Designing a nanobody against a lipoyl-binding domain

The starting design was a 121-residue nanobody that lay against its target, a lipoyl-binding domain-containing protein from Rhodoblastus sphagnicola, mainly through CDR2 and the neighboring framework. All structures and binding outcomes described here were predicted by computation, and none came from an assay.

Target sequence: MAGAGDEVAPLAGSVQSVDVTLGQAVKAGDKIVTIEAMKMKTEVHAHGEGKVVAIAVKAGDSVDTGAVLLTLA

Starting design: QVQLVESGGGLVQAGGSLRLSCAASGYTSGIAIMGWFRQAPGKEREGVAAMSLLFGIALYADSVKGRFTISRDKGKNTVYLQMDSLKPEDTATYYCAAIPPGSVRAGDYQWGQGTQVTVSS

Co-folded model of the target and the binder:
């Protein structure tokens, strides 16, 4: 389950790309991860703001709905 | 068992617009994603647009992004596909799909009967 500062996958799929790097400042609405499902793509946008302090996924990873993608602090 | 009822298909000139709708009824509490797939003659069925009902997140195929918009009516389990700037290559049978939670297998999807969209030049 996601905690404070965690940004999570909105659906099951595979990570196409991680669009931010460790230490990057992120505002709500910034693109952080691109997920592919069913041959379609969605951009995951940050709900919070802060610096990226952890990245939990990489391109090629499978994720389930609710999986932590990265953490902002 | 969920039932999906599609409408809105038809014949339209290139550059035109159509709006497809898909209403889900029956056992709708097991639906996590609703969306649209299409299949042209001689081609494999491909995803067009889908919407996560829990998060309200839209997904699009690259070929339709910026031209097609998926939306929904809250409380009615109905999704719409607004198709603008239609091209002859958008010609296909468009199928509504309902996708259960956690499923990545196409065999778990519930499918509508399909509606024909034909875009003439």
């Amino acid at each position: 389950m996601a905690g404070a500062g965690d940004e999570v996958a909105p659906l099951a799929g595979s990570v196409q790309s991680v669009d931010v790097t460790l230490g990057q400042a992120v505002k709500a609405g910034d693109k952080i991860v691109t997920i592919e499902a069913m041959k379609m793509k969605t951009e995951v946008h940050a709900h919070g703001e802060g610096k990226v302090v952890a990245i939990a996924v990489k391109a090629g990873d499978s994720v389930d709905t609710g999986a932590v993608l990265l953490t902002l602090a | 068992q969920v039932q999906l009822v599609e409408s809105g298909g038809g014949l339209v000139q290139a550059g035109g617009s159509l709006r497809l709708s898909c209403a889900a009824s029956g056992y709708t509490s097991g639906i996590a994603i609703m969306g649209w797939f299409r299949q042209a003659p001689g081609k494999e069925r491909e995803g067009v647009a889908a919407m996560s009902l829990l998060f309200g997140i839209a997904l699009y195929a690259d070929s339709v992004k910026g031209r097609f918009t998926i939306s929904r009516d809250k409380g009615k389990n109905t999704v719409y596909l607004q198709m603008d700037s239609l091209k002859p290559e958008d010609t296909a049978t468009y199928y509504c799909a309902a996708i259960p939670p956690g499923s990545v297998r196409a065999g778990d999807y519930q499918w509508g009967q399909g509606t024909q969209v034909t875009v003439s030049s």

Residues are numbered sequentially along each chain, not by an antibody scheme. In the binder's CDR2, Phe55 and Ile57 rested on target Pro10, while Leu59 reached target Leu11 and the strand from Met40 to Thr42. Binder Ile33, Phe37, Ile99 and Tyr109 gathered around target Met38. Framework residues Asp62 and Lys65 formed salt bridges with target Lys41 and Glu43, respectively. This nanobody served as the first working design.

1. The first design changed Phe55 to Tyr, Ile57 to His and Ile99 to Gln, at positions covering target Pro10, Thr65, Thr42 and Met38. With these swapped in, the nanobody was predicted to bind about as well as the working design, which was kept. No reliable pose emerged to show what the new side chains did.

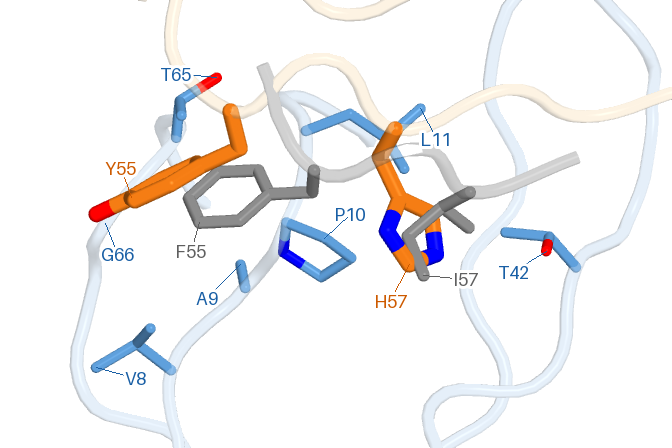
Phe55 to Tyr and Ile57 to His near target Pro10, Thr42 and Thr65, with old side chains gray, new ones orange and target residues blue. In every panel, a dashed line is a polar contact in that particular model; the discussion ignores those that don't recur across predictions.

2. Ile57 to His and Ile99 to Gln were next combined with Pro101 to Leu. Ile57 had touched target Pro10 and Thr42, Ile99 had touched Met38, and Pro101 had no steady partner. Predicted association was favored, and this became the working design. His57 packed against target Pro10 and Leu11 and hydrogen-bonded to Thr42, while Gln99 and Leu101 grazed target Ala12 and Asp64, respectively. The pose shifted: binder Ser52 gained a hydrogen bond to the target backbone at Pro10, and binder Ala58 lost its backbone bond to Thr42. Histidine plausibly suited this spot by offering both a ring and a polar nitrogen, though its contribution was not isolated.

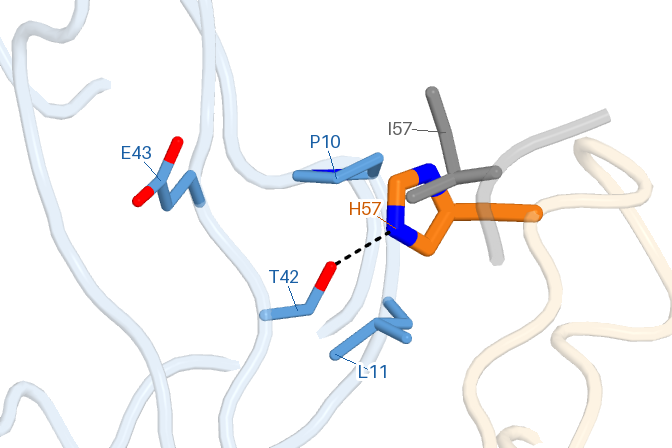
Ile57 to His beside target Pro10, Leu11 and Thr42.

3. Gly102 to Arg and Arg105 to Val altered CDR3, where the glycine backbone had hydrogen-bonded to target Asp64 and the arginine had brushed target Ser62. The pair was predicted to be detrimental to binding and was dropped. The pose was uncertain, but the loop may have needed a conformation that glycine adopts easily.

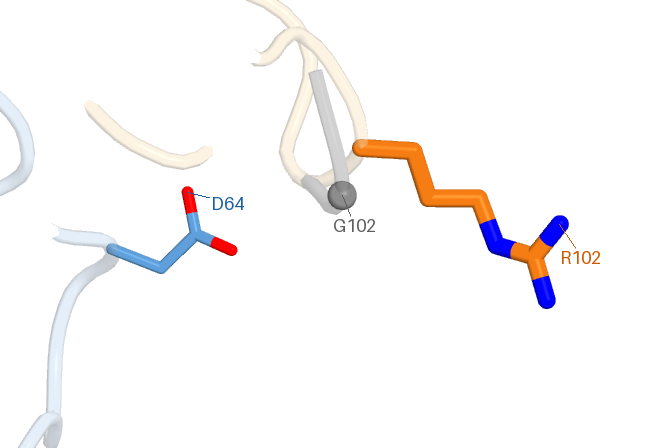
Gly102 to Arg with target Asp64.

4. Ile33 to Ala shortened a CDR1 side chain that lay on target Met38, and Pro100 to Leu replaced a residue with no steady contact. The nanobody ended up a stronger predicted binder and became the working design. Ala33 now met target Leu11, binder Ala32 reached target Thr65, and binder Gln99 hydrogen-bonded to the backbone of target Ala12, although binder Ser52 and His57 lost contact with Leu11. Leu100 found no partner. Less bulk at 33, a freer CDR3 backbone, or both may have let the loops settle.

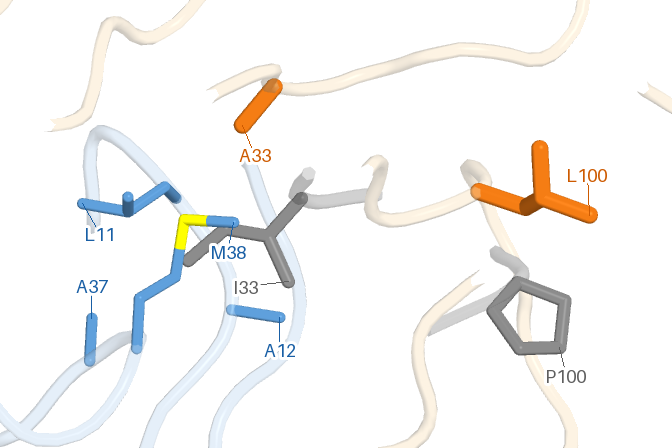
Ile33 to Ala and Pro100 to Leu, with target Leu11, Ala12 and Met38.

5. Phe55 to Tyr, Gln99 to Leu and Ser103 to Gly came together. Phe55 had covered a target patch of Val8, Pro10, Thr65 and Gly66, Gln99 had bonded to target Ala12, and Ser103 had no regular contact. Modelled association was strongly disfavored, and the working design stood. The complex could not be placed with confidence. Leucine cannot make glutamine's side-chain hydrogen bond, and glycine may have loosened the loop.

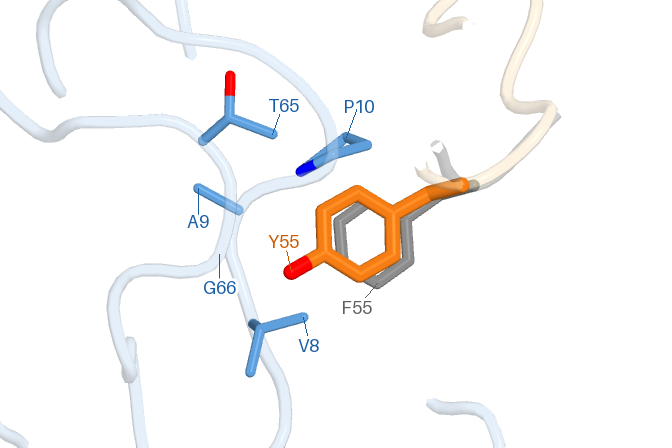
Phe55 to Tyr with target Val8, Pro10, Thr65 and Gly66.

6. Ala33 to Asp, Phe55 to Lys and Tyr109 to Asp replaced residues resting on target Leu11, the Pro10 patch and Met38, respectively. Tyr109 had also bonded to the Met38 backbone. The set was predicted to be highly detrimental and was discarded. No dependable pose resulted, probably because charged groups are costly to bury against largely nonpolar surfaces.

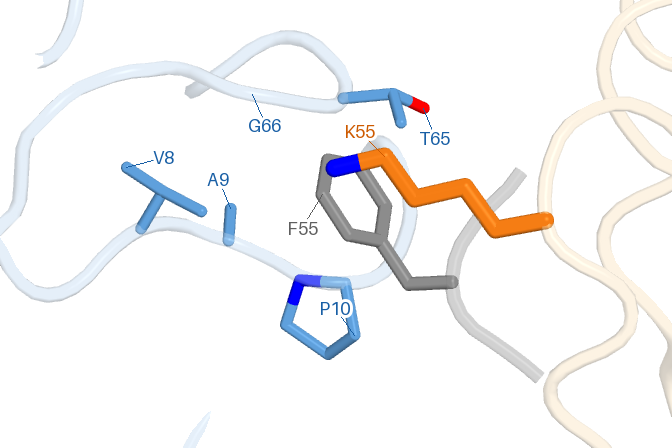
Phe55 to Lys with target Val8, Pro10 and Thr65.

7. Ala33 to Val and Phe55 to Ser, facing target Leu11 and the Pro10 patch, accompanied Leu59 to Phe, facing target Ala37, Met40 and Thr42. These swaps gave a far weaker predicted binder, which was not kept. Its placement was unresolved. Serine may have left the patch uncovered, while the two larger residues may have crowded their sites.

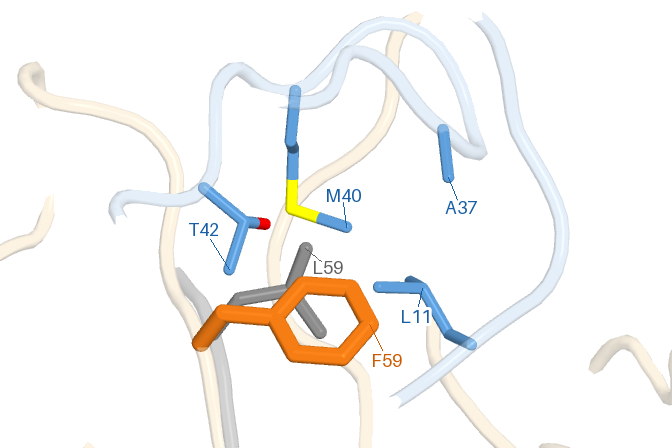
Leu59 to Phe with target Ala37, Met40 and Thr42.

8. This design carried Ser52 to Phe, Leu59 to Ser and Ala106 to Gly. Ser52 had bonded to target Pro10, Leu59 had lain across target Met40 and Thr42, and Ala106 had no steady partner. Computed association was heavily disfavored, so the working design remained. Although no clear pose formed, the likely costs were the serine's hydrogen bond and the leucine's nonpolar packing.

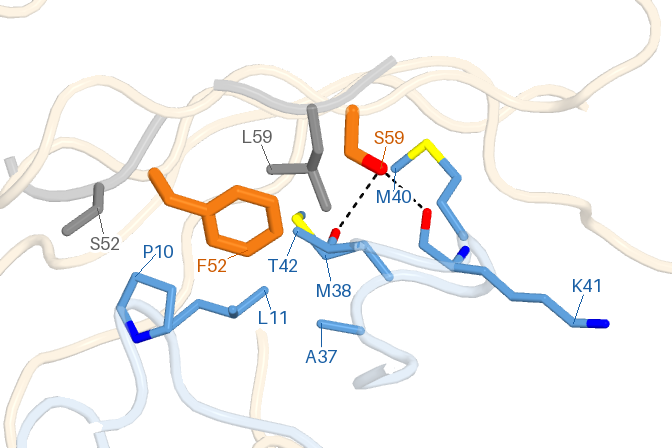
Leu59 to Ser and Ser52 to Phe, with target Pro10, Met40 and Thr42.

9. Phe55 to Tyr, Gln99 to Ile and Ser103 to Tyr revisited the contacts with the target's Pro10 patch and Ala12, along with one noncontacting position. The combination was expected to be very detrimental to binding and was set aside. It gave no trustworthy pose. As in design 5, position 99 lost its amide, a possible cause that could not be separated from the other changes.

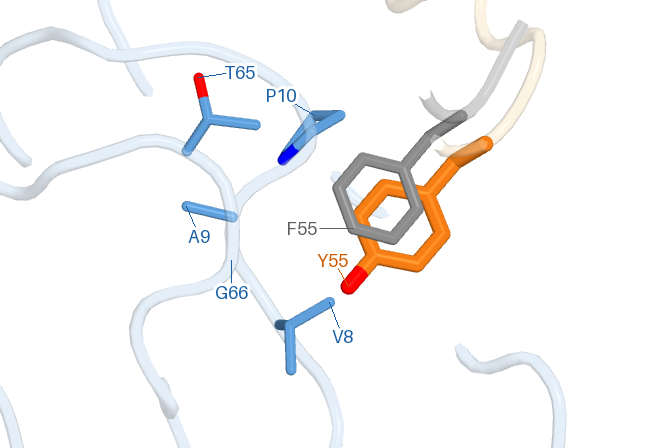
Phe55 to Tyr near target Val8, Pro10 and Gly66.

10. Phe55 to Trp enlarged the ring on the target's Pro10 patch, and Leu59 to Arg replaced the side chain on target Ala37, Met40 and Thr42. The nanobody ended up a much weaker binder in the prediction and was dropped. With the pose undetermined, either excess bulk or a charge beside target Met40 could have been responsible.

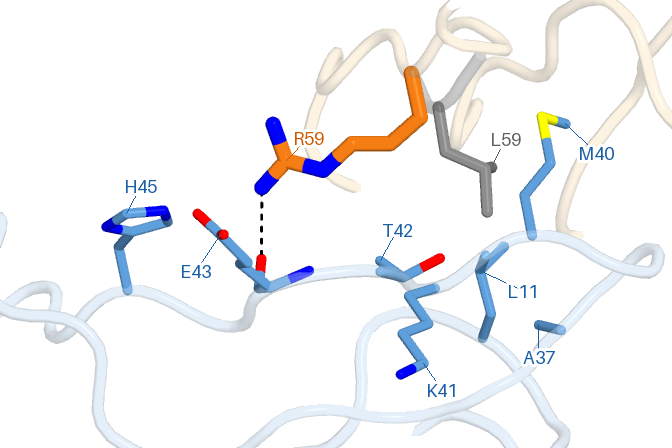
Leu59 to Arg with target Ala37, Met40 and Thr42.

11. Gly35 to Asn changed a residue that skimmed target Met38, and Phe55 to Asp changed the one covering the Pro10 patch. Predicted association was strongly disfavored, and neither was retained. Asn35 packed against Met38, but Asp55 only grazed target Pro10 and His47, and binder Phe37 and Arg45 let go of target Lys39. The lost aromatic packing probably outweighed anything gained at Met38.

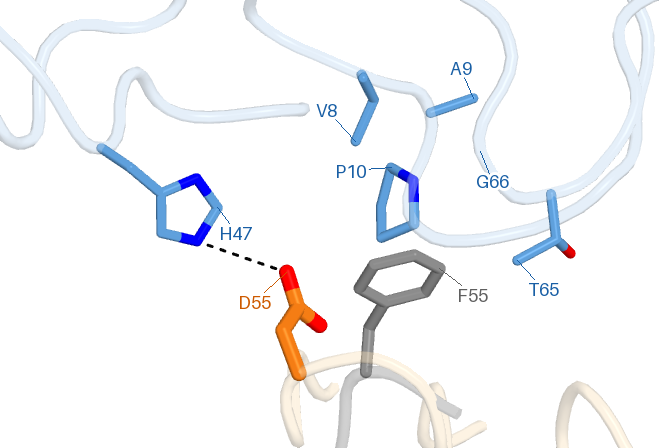
Phe55 to Asp with target Pro10, His47 and Thr65.

12. Leu101 to Asn was paired with Tyr109 to Trp. The leucine had brushed target Thr65, and the tyrosine had packed against target Met38 and bonded to its backbone. The pair was computed to be highly detrimental and was discarded. Asn101 made no steady contact, while Trp109 touched target Leu11 and Met38 without the hydrogen bond. Binder Gly47 gained a backbone bond to Met38, but framework contacts with target Lys39 disappeared, suggesting that the larger ring disturbed the fit around this loop.

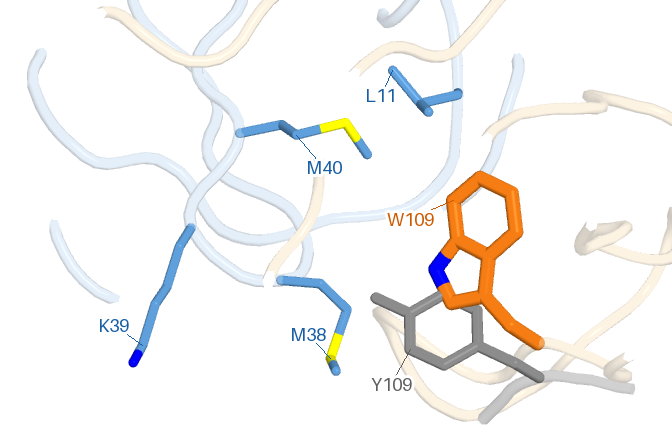
Tyr109 to Trp beside target Leu11, Met38 and Lys39.

13. Ser52 to Gly and Leu54 to Phe replaced a hydrogen-bond partner of target Pro10 and a light contact with target Thr65. The result was a weaker predicted binder, and the working design stayed. Phe54 packed against Thr65, but Gly52 scarcely reached Pro10, binder Ala32 and Ala33 lost their packing, and binder Gln99 lost its bond to target Ala12. The serine hydroxyl may have helped hold all three loops in register.

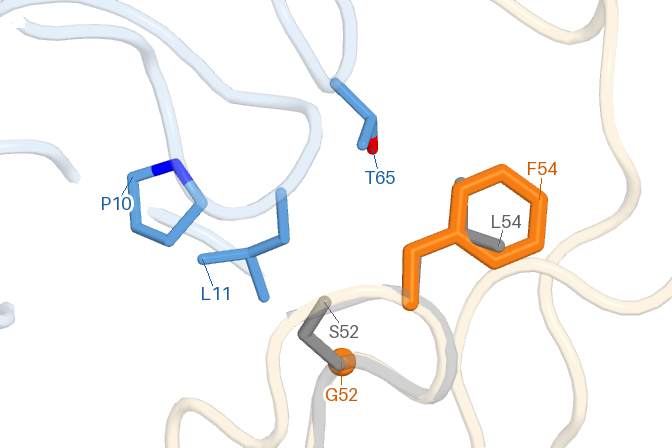
Ser52 to Gly and Leu54 to Phe, with target Pro10, Leu11 and Thr65.

14. Leu54 to Ile, Phe55 to Tyr and Gln99 to Leu altered contacts with target Thr65, the Pro10 patch and Ala12, respectively. Modelled association was disfavored, and the design was not adopted. Ile54 and Tyr55 reproduced their predecessors' contacts, whereas Leu99 touched Ala12 without bonding to its backbone. That missing hydrogen bond was the most apparent explanation.

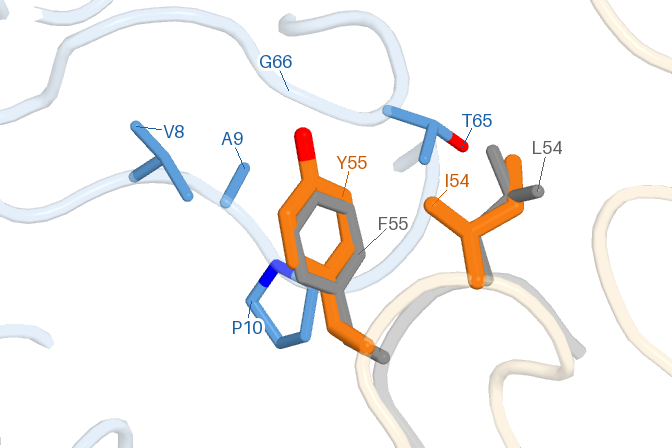
Phe55 to Tyr and Leu54 to Ile, with target Val8, Pro10 and Thr65.

15. Ala50 to Tyr and Ala97 to Met enlarged two residues near target Met38, the first packed against it and the second just within reach. The mutations were predicted to be severely detrimental and were dropped. No firm pose was found, perhaps because the new side chains filled the space that the target methionine needed.

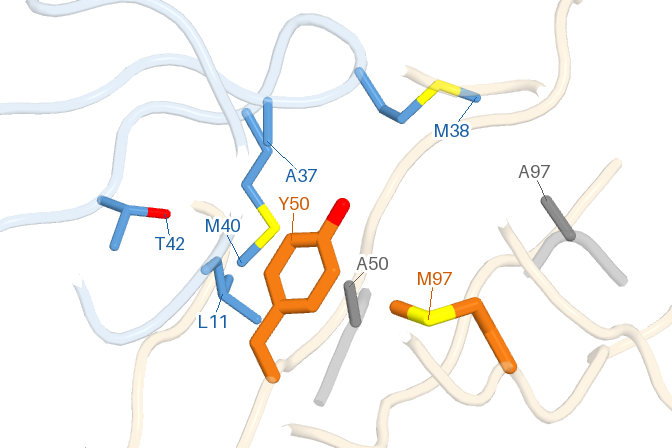
Ala50 to Tyr and Ala97 to Met, with target Leu11, Met38 and Met40.

16. Ala97 to Trp and Leu101 to Ser changed residues lightly touching target Met38 and Thr65, respectively. With them the nanobody became a far weaker predicted binder, leaving the working design in place. The pose was again uncertain, but the result was consistent with there being little room at position 97.

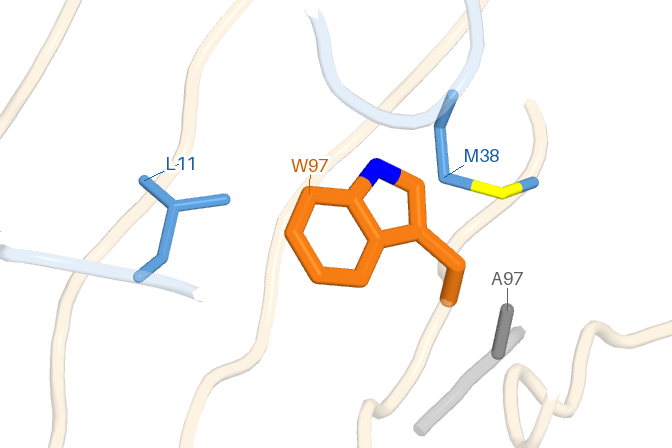
Ala97 to Trp with target Leu11 and Met38.

17. Gly56 to Pro in CDR2 and Ala106 to Glu in CDR3 replaced residues with no steady target contact. Predicted association was strongly favored, and this became the working design. Glu106 packed against target Lys39 and formed a salt bridge with it, and binder Val104 gained contact with target Ala12. The new charge pair offered a likely reason, although Pro56, which had no partner, may also have helped by stiffening CDR2.

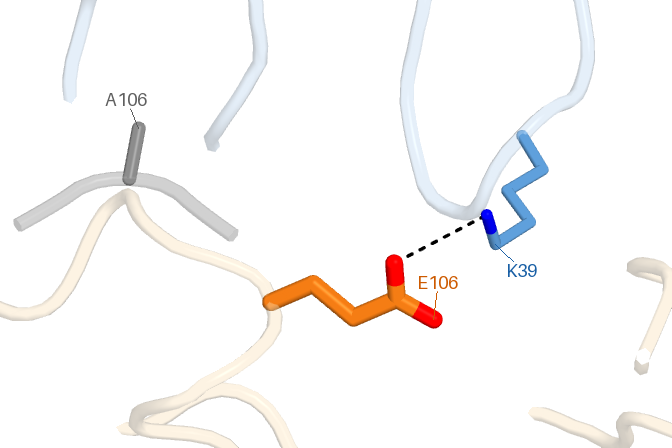
Ala106 to Glu with target Lys39, the old binder laid onto the new pose.

18. Leu54 to Arg, Phe55 to Asn and Ser103 to Arg followed. Leu54 had rested on target Thr65, Phe55 had covered the Pro10 patch, and Ser103 had grazed target Ala12 and Asp64. The set was predicted to be highly detrimental and was not kept. Neither arginine found a steady partner, and Asn55 contacted only Pro10, bonding to its backbone. That bond apparently could not repay the lost packing around target Val8, Thr65 and Gly66.

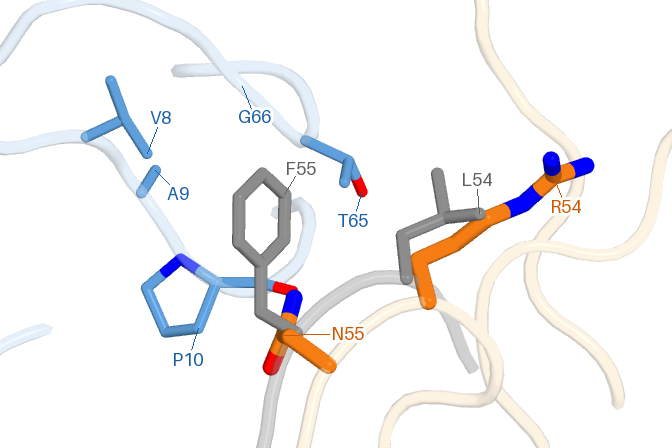
Phe55 to Asn and Leu54 to Arg, with target Val8, Pro10 and Thr65.

19. Phe55 to Tyr, on the target's Pro10 patch, was joined by Val104 to Gly and Gly107 to Glu. Val104 had packed against target Ala12 and Asp64, and Gly107 had no steady contact. The nanobody ended up a stronger predicted binder and became the working design. Tyr55 covered the same patch, Gly104 only brushed Ala12, Glu107 had no partner, and binder Ser52 gained packing on Pro10. These contacts did not clearly explain the improvement.

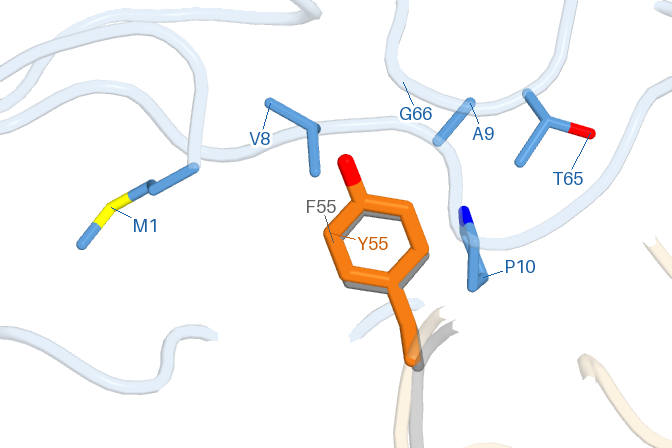
Phe55 to Tyr with target Val8, Pro10, Thr65 and Gly66.

Design 19 was the best overall, with a confidently modelled interface and far better predicted binding than the start. It carried Ile33 to Ala, Phe55 to Tyr, Gly56 to Pro, Ile57 to His, Ile99 to Gln, Pro100 to Leu, Pro101 to Leu, Val104 to Gly, Ala106 to Glu and Gly107 to Glu.

Final design: QVQLVESGGGLVQAGGSLRLSCAASGYTSGIAAMGWFRQAPGKEREGVAAMSLLYPHALYADSVKGRFTISRDKGKNTVYLQMDSLKPEDTATYYCAAQLLGSGREEDYQWGQGTQVTVSS

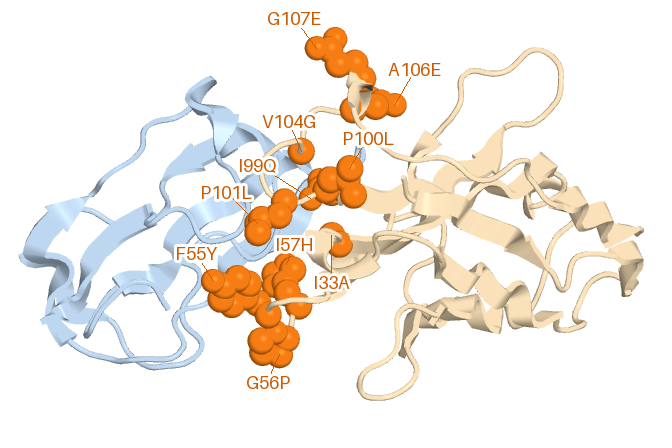
The whole final complex, with the target pale blue, the binder pale orange and side chains that differ from the start as orange spheres.

Because mutations always came in groups, the preferences of single positions remained inferences. Around target Pro10, the predictions favored Phe or Tyr at binder position 55, supported by hydrogen bonds from binder Ser52 and Gln99 to the target backbone and from binder His57 to target Thr42. Around target Met38, they favored a pocket lined by binder Phe37 and Tyr109 and kept open by alanines at 50 and 97. Elsewhere they favored a small Ala33 against target Leu11, an aliphatic Leu59 over target Met40 and Thr42, and an acidic Glu106 opposite target Lys39. They disfavored designs that put charged or small polar residues at 55 or 59, crowded the Met38 pocket, or traded the hydrogen bonds at 52 and 99 for nonpolar contact alone.